Researcher: The target is a DUF1541 domain-containing protein from Bacilli.

Target sequence: MYKVGESVILQHGHMPGMEGAEATVSGVFATTAYEVSFNPTNGGEREENHRWVIHEEISESTKGAFQPGEEVTLEANHMEGMEGATAIIDDAVTTNVYMVDYQPTDGGAVVRNHKWFVEEELAQ

Starting nanobody: AVQLQASGGGFVQPGGSLRLSCAASGFTLSKYLVGWFRQAPGKEREFVSYILELLDNTYYEDSVKGRFTISRDNSKNTVYLQMNSLRAEDTATYYCAALDIRISDYDDFDYWGQGTQVTVSS

Predicted structure:
């Protein structure tokens, strides 16, 4: 488990300059992280196996954890067309999730409070 | 206008207790990550505690774990920090801040409260 303030290296990334970037943990939460697939509400390409949204970002979250195959409504807005989309749960992992501040490897400005990583996506 | 208001600071002896409040106006805290931070004179601001969502998903900096408790009252649109067993090193200005977790923004926290002073001295 990493703590707020610890330095880590991002092992994965979907954004330019993210993979391999030096980062500082800015938040840690124990919750359920979901991999989800959905058609964006703005008509964009279907997003498949998006990692991660957390339990607290799902409209129905007052229920217990969701199982693979369930349909949910996303309140998360990590990308255009995500908020309000109907998603299928592809996977569910009860784990620590992290938000980080990172320095892009391509020399861009520091990205703050980027969400969400699971522990295996971070290294020291 | 949108604002956070931190209050409840004061002067207290070591071992004493205080409860800080972070009240929001102009927006609803229940969909936000709310954090407490503190800054002593001549030092950088440091993280104290977070609370996320209705399920009381909380996290604490190690030096306050077991002594401080963060909580939320959505009917009052307010987050609290109950500080027990206070020590001289807890002396600082305490700030609360709110971040909309639903957005993968690349900015600082969306809102910061004005600070409230906590002084722990014998």
């Amino acid at each position: 488990m990493y703590k707020v303030g610890e330095s880590v290296i991002l092992q994965h990334g979907h954004m330019p300059g993210m993979e391999g970037a030096e980062a500082t943990v800015s938040g840690v939460f124990a919750t359920t992280a979901y991999e989800v697939s959905f058609n964006p509400t703005n008509g964009g390409e279907r997003e498949e196996n998006h990692r991660w949204v957390i339990h607290e970002e799902i409209s129905e979250s007052t229920k217990g954890a969701f199982q693979p195959g369930e349909e949910v409504t996303l309140e998360a807005n990590h990308m255009e067309g995500m908020e309000g989309a109907t998603a299928i749960i592809d996977d569910a992992v009860t784990t620590n999730v992290y938000m980080v501040d990172y320095q892009p490897t391509d020399g861009g400005a520091v990205v703050r409070n980027h969400k969400w990583f699971v522990e295996e996506e971070l290294a020291q | 206008a949108v604002q956070l208001q931190a209050s409840g600071g004061g002067f207290v002896q070591p071992g004493g207790s205080l409860r800080l409040s972070c009240a929001a106006s102009g927006f609803t805290l229940s969909k936000y990550l709310v954090g407490w931070f503190r800054q002593a004179p001549g030092k950088e601001r440091e993280f104290v505690s977070y609370i996320l969502e209705l399920l009381d998903n909380t996290y604490y900096e190690d030096s306050v774990k077991g002594r401080f408790t963060i909580s939320r009252d959505n009917s009052k649109n307010t987050v609290y920090l109950q500080m027990n067993s206070l020590r001289a090193e807890d002396t600082a200005t305490y700030y609360c801040a709110a971040l909309d977790i639903r957005i993968s923004d690349y900015d600082d926290f969306d809102y910061w409260g004005q600070g409230t002073q906590v002084t722990v001295s014998s």

Modeller: All structures and binding outcomes here come from computation rather than experiment.

Researcher: Numbering each chain sequentially, the first step is Y106F in the binder's CDR3, where the tyrosine rests against target V111 and H114. What happens?

Modeller: Predicted affinity decreases. No reliable bound arrangement emerges, so a role for the missing hydroxyl is only a guess. The starting design stays.

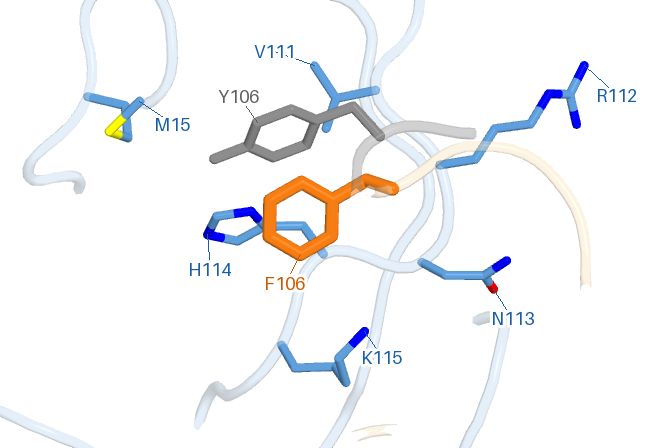
Y106F near target V111 and H114, with the old side chain gray, the new one orange and target residues blue. These views use one predicted model apiece and draw its polar contacts as dashes; the text counts only contacts that most of the models share.

Researcher: In CDR2, N57 hydrogen-bonds to target E56 and the backbone of A30. What does N57D do?

Modeller: It lowers predicted affinity and is dropped. The binder cannot be placed with confidence, but aspartate would plausibly repel E56, and it lacks asparagine's hydrogen-bond donor.

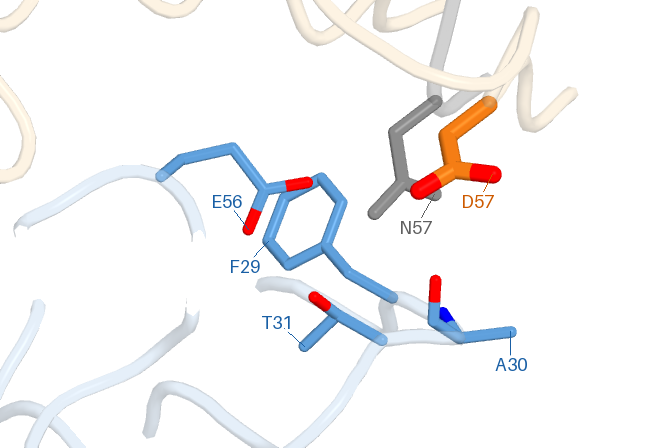
N57D beside target A30 and E56.

Researcher: And S104Q? This CDR3 serine only grazes target N77, H78, H114 and K115.

Modeller: Predicted affinity increases, and S104Q is carried forward. Q104 makes a backbone hydrogen bond with target K115, while binder I101 gains contact with target W116. The longer residue may help seat the loop.

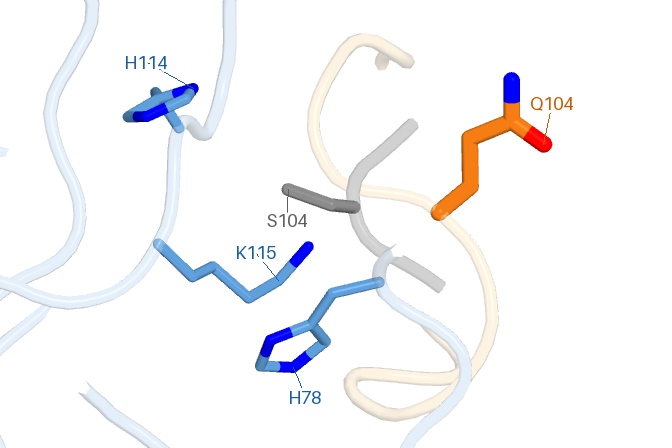
S104Q with target H78, H114 and K115.

Researcher: On that background, CDR2's Y59 lies against target M1, V4 and V28. How does Y59F fare?

Modeller: Predicted affinity decreases, so Y59 stays. Phenylalanine keeps M1 and V28 but loses V4, and binder I101 leaves target W116. The hydroxyl may help position the ring.

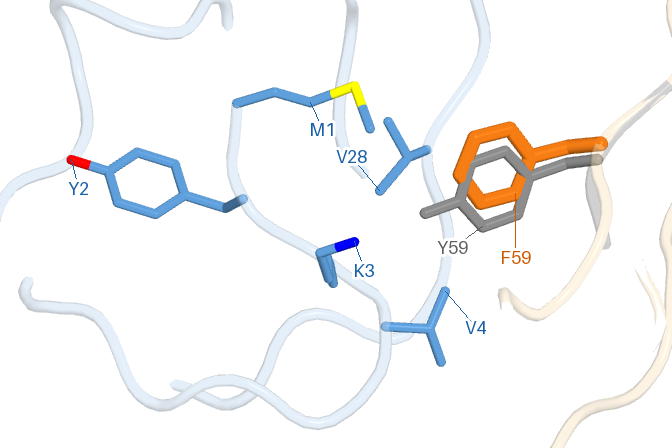
Y59F among target M1, V4 and V28.

Researcher: What about Y106F with Q104 present? Here the tyrosine contacts target V111.

Modeller: Against the best design so far, predicted affinity decreases. F106 sits against target M99 and N113, with backbone hydrogen bonds to R112 and N113. Those contacts don't explain the decline, but tyrosine is preferred in both backgrounds and remains.

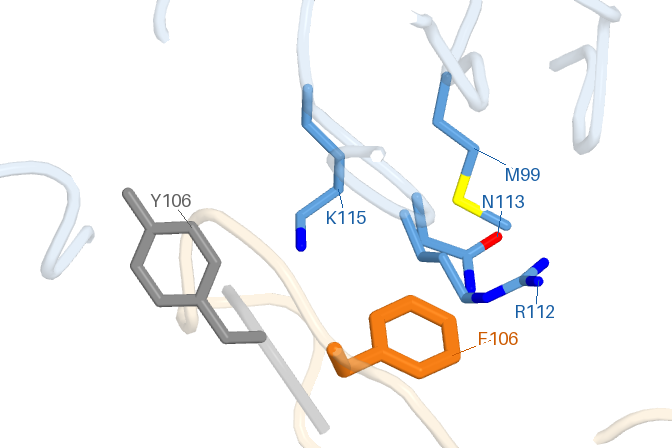
Y106F near target M99, R112 and N113, with the old binder overlaid on the new pose.

Researcher: F109Y adds a hydroxyl to a CDR3 ring that just brushes target M99 and N113. What follows?

Modeller: An increase in predicted affinity, so F109Y joins S104Q. Y109 itself still makes little contact. Elsewhere, binder Q104 gains a backbone-to-backbone hydrogen bond with target N77, and binder D108 meets target R112. Binder Y50 switches its hydrogen bond from the target backbone at S26 to V28, while binder N57 loses its bond to target A30. The benefit is probably indirect, through a shift in how the binder sits.

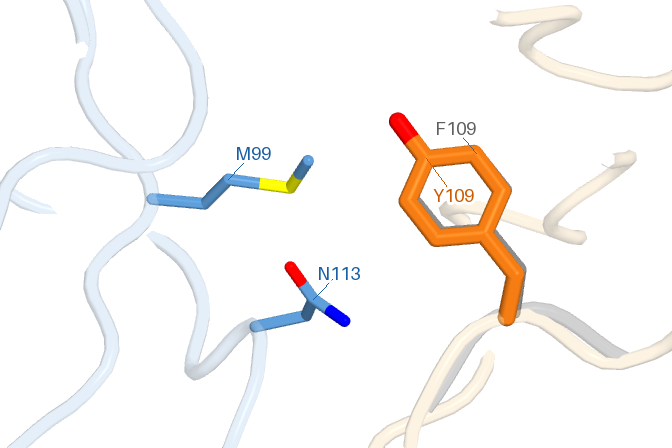
F109Y beside target M99 and N113.

Researcher: CDR3's I103 makes a backbone hydrogen bond with target K115. Does I103D change anything?

Modeller: Predicted affinity is essentially unchanged, and I103 is retained. D103 has backbone hydrogen bonds with target H78 and K115, but binder Q104 loses its hold on K115. Gains and losses may cancel.

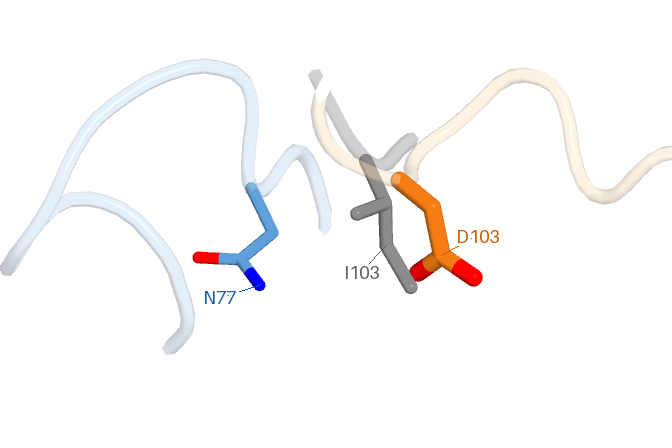
I103D near target N77.

Researcher: L99, also in CDR3, nestles against target M99 and N113. What comes of L99F?

Modeller: Predicted affinity decreases sharply. The ring keeps both contacts and reaches target K115, while binder Y59 loses target V28. The extra bulk may displace other parts of the interface.

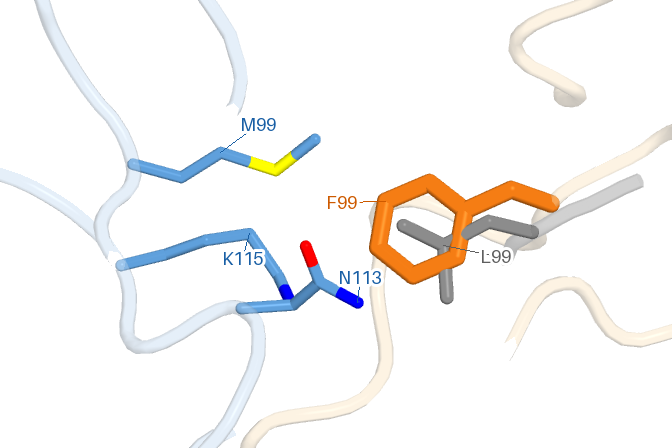
L99F with target M99, N113 and K115.

Researcher: And L99K, replacing that same leucine against target M99 and N113?

Modeller: There is a large decrease in predicted affinity, so leucine stays. Lysine preserves those contacts but brings a positive charge close to target K115, making repulsion a likely cause.

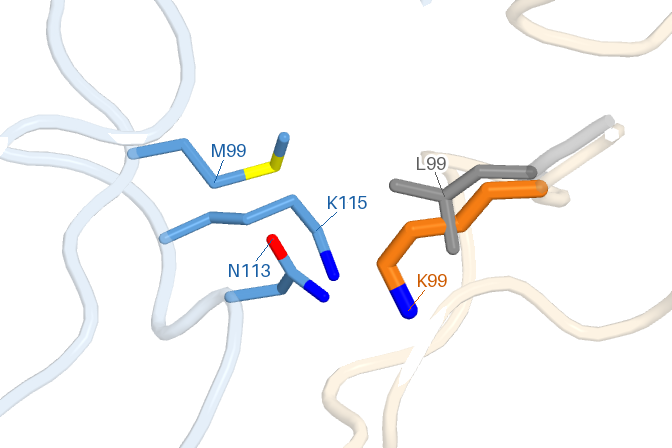
L99K with target M99, N113 and K115.

Researcher: Back at binder I103, with its backbone bond to target K115, what does I103K give?

Modeller: Predicted affinity decreases, and the edit is set aside. K103 only skims target N77, H78 and K115, and both it and binder Q104 lose their bonds to K115. Since aspartate is tolerated here, positive charge seems more troublesome than polarity.

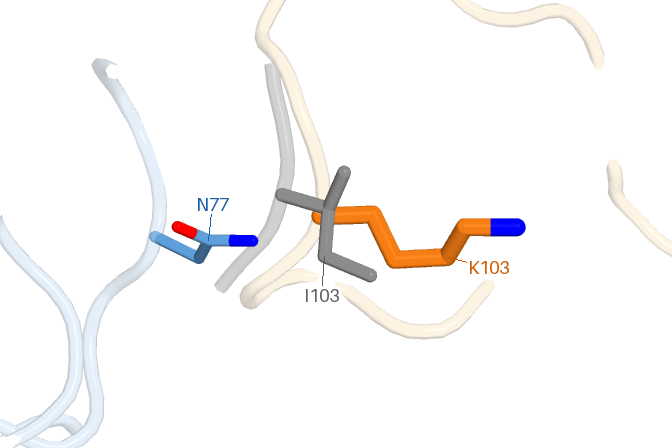
I103K near target N77.

Researcher: In CDR1, L33 leans on target F29. How does L33Q compare with the best design so far?

Modeller: Its predicted affinity decreases steeply, so L33 remains. Glutamine still touches F29, though binder I101 loses target W116. A polar amide probably suits the aromatic surface less well than leucine does.

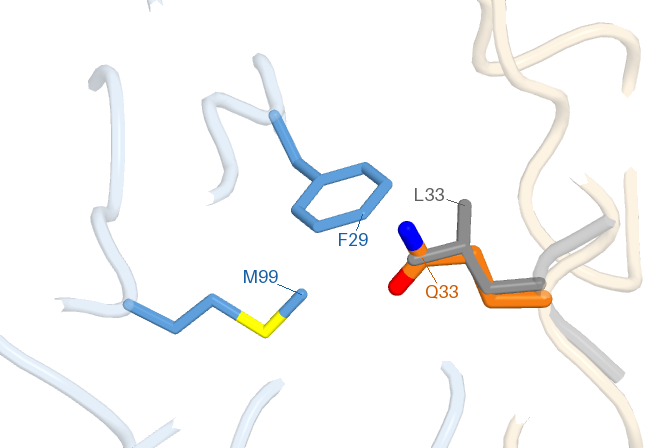
L33Q beside target F29 and M99.

Researcher: CDR3's I101 sits against target K115 and W116. What about I101T?

Modeller: Predicted affinity decreases greatly, and isoleucine is kept. There is no trustworthy pose to inspect. Smaller and more polar, threonine may cover the tryptophan ring and the lysine's carbon chain poorly.

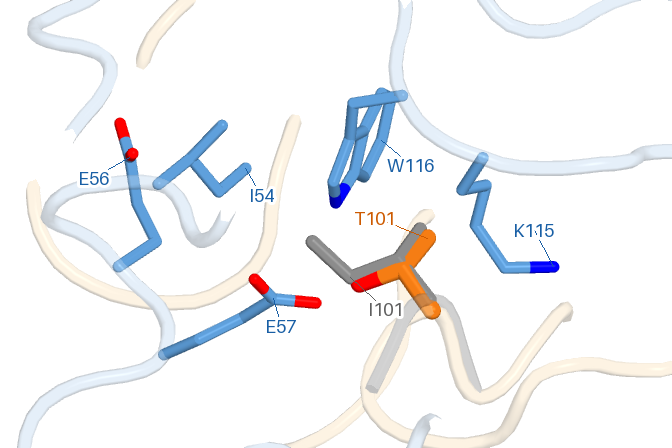
I101T near target I54, K115 and W116.

Researcher: Binder Q104 now contacts target H78, H114 and K115, and hydrogen-bonds to the backbones of N77 and K115. What is the effect of Q104L?

Modeller: A large decrease in predicted affinity, leaving Q104 in place. Leucine preserves the packing but neither hydrogen bond. With serine also behind glutamine, this position seems to need both reach and a polar tip.

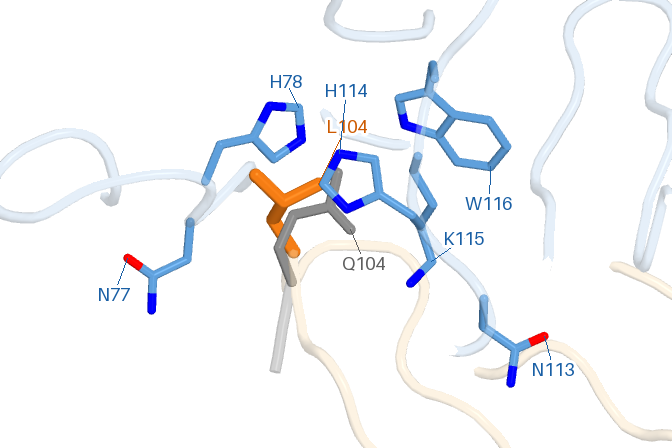
Q104L among target N77, H78, H114 and K115.

Researcher: CDR2's Y50 covers target V4, G27 and F29 and hydrogen-bonds to the V28 backbone. How does Y50R turn out?

Modeller: Predicted affinity decreases substantially, so tyrosine stays. Arginine keeps the V28 bond and F29 contact but loses V4 and G27. A flexible, charged chain is probably a poor substitute for a flat ring on this largely nonpolar patch.

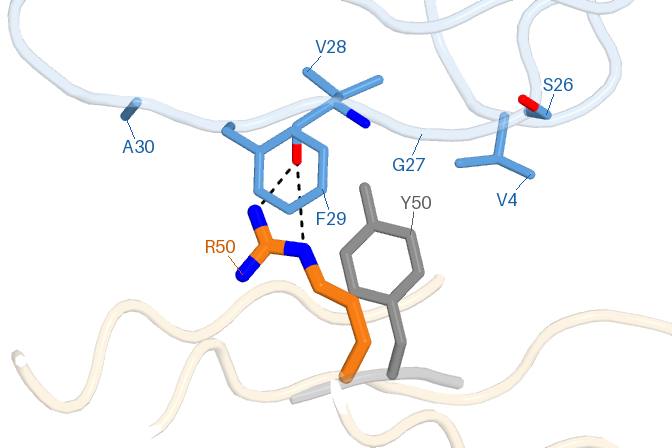
Y50R with target V4, G27, V28 and F29.

Researcher: R102 in CDR3 touches target E57, forms a salt bridge with E75 and bonds backbone to backbone with N77. What does R102Y do?

Modeller: The edit decreases predicted affinity and is not kept. Tyrosine retains the packing and the N77 bond, adding contact with target A76 and a hydrogen bond to the E56 backbone. These apparently don't make up for the lost salt bridge, though lost packing at target V28 and W116 may also contribute.

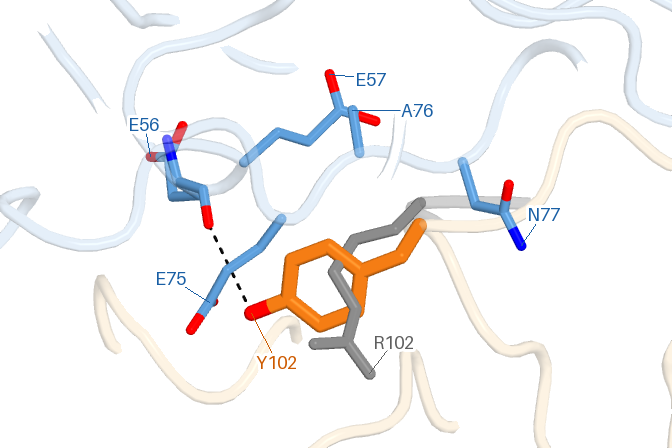
R102Y beside target E56, E57, E75, A76 and N77.

Researcher: And I101L, reshaping the binder side chain that rests on target K115 and W116?

Modeller: Predicted affinity decreases, although less than with threonine. Leucine keeps both partners and also reaches target F29 and M99, so its contacts don't explain the loss. Together, the variants suggest that both isoleucine's nonpolar character and its shape matter.

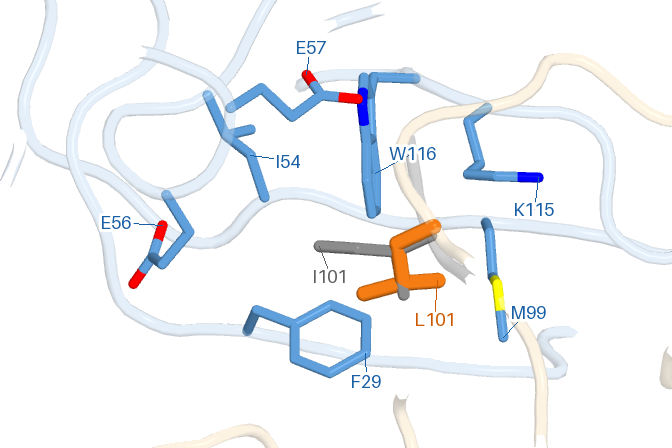
I101L among target F29, M99, K115 and W116.

Researcher: Which design is best overall?

Modeller: S104Q+F109Y, with a large increase in predicted affinity over the start and a moderately confident modelled interface.

Its sequence: AVQLQASGGGFVQPGGSLRLSCAASGFTLSKYLVGWFRQAPGKEREFVSYILELLDNTYYEDSVKGRFTISRDNSKNTVYLQMNSLRAEDTATYYCAALDIRIQDYDDYDYWGQGTQVTVSS

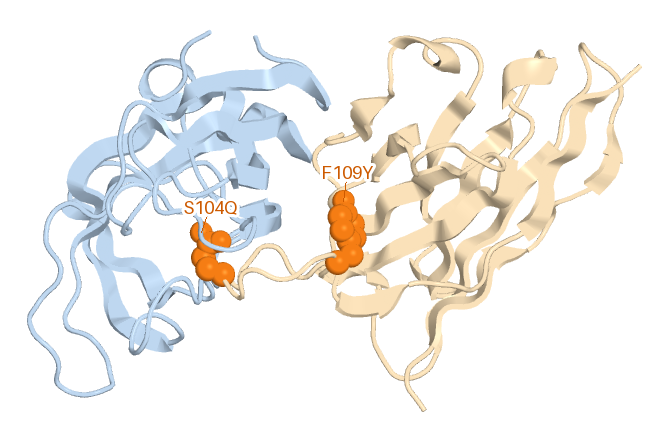
The final complex, with the target pale blue, the binder pale orange and the S104Q+F109Y side chains as orange spheres.

Researcher: What does this target want from a binder?

Modeller: The predictions favor nonpolar and aromatic cover for target V4, V28 and F29, supplied by binder L33, Y50 and Y59, with F47 and L52 alongside. Nearby, they prefer neutral binder N57 facing target E56.

In CDR3, they favor well-fitted aliphatic side chains: L99 against target M99 and N113, and I101 against target K115 and W116. Positively charged R102 pairs with target E75, while long, polar Q104 links to the target backbone at N77 and K115. Tyrosine is preferred to phenylalanine at binder positions 106 and 109, for less clear reasons.

They disfavor negative charge at binder 57, positive charge at 99 or 103 near target K115, an aromatic ring at 99, and polar or charged replacements at 33, 50 and 101. Touching more of the target does not by itself raise predicted affinity.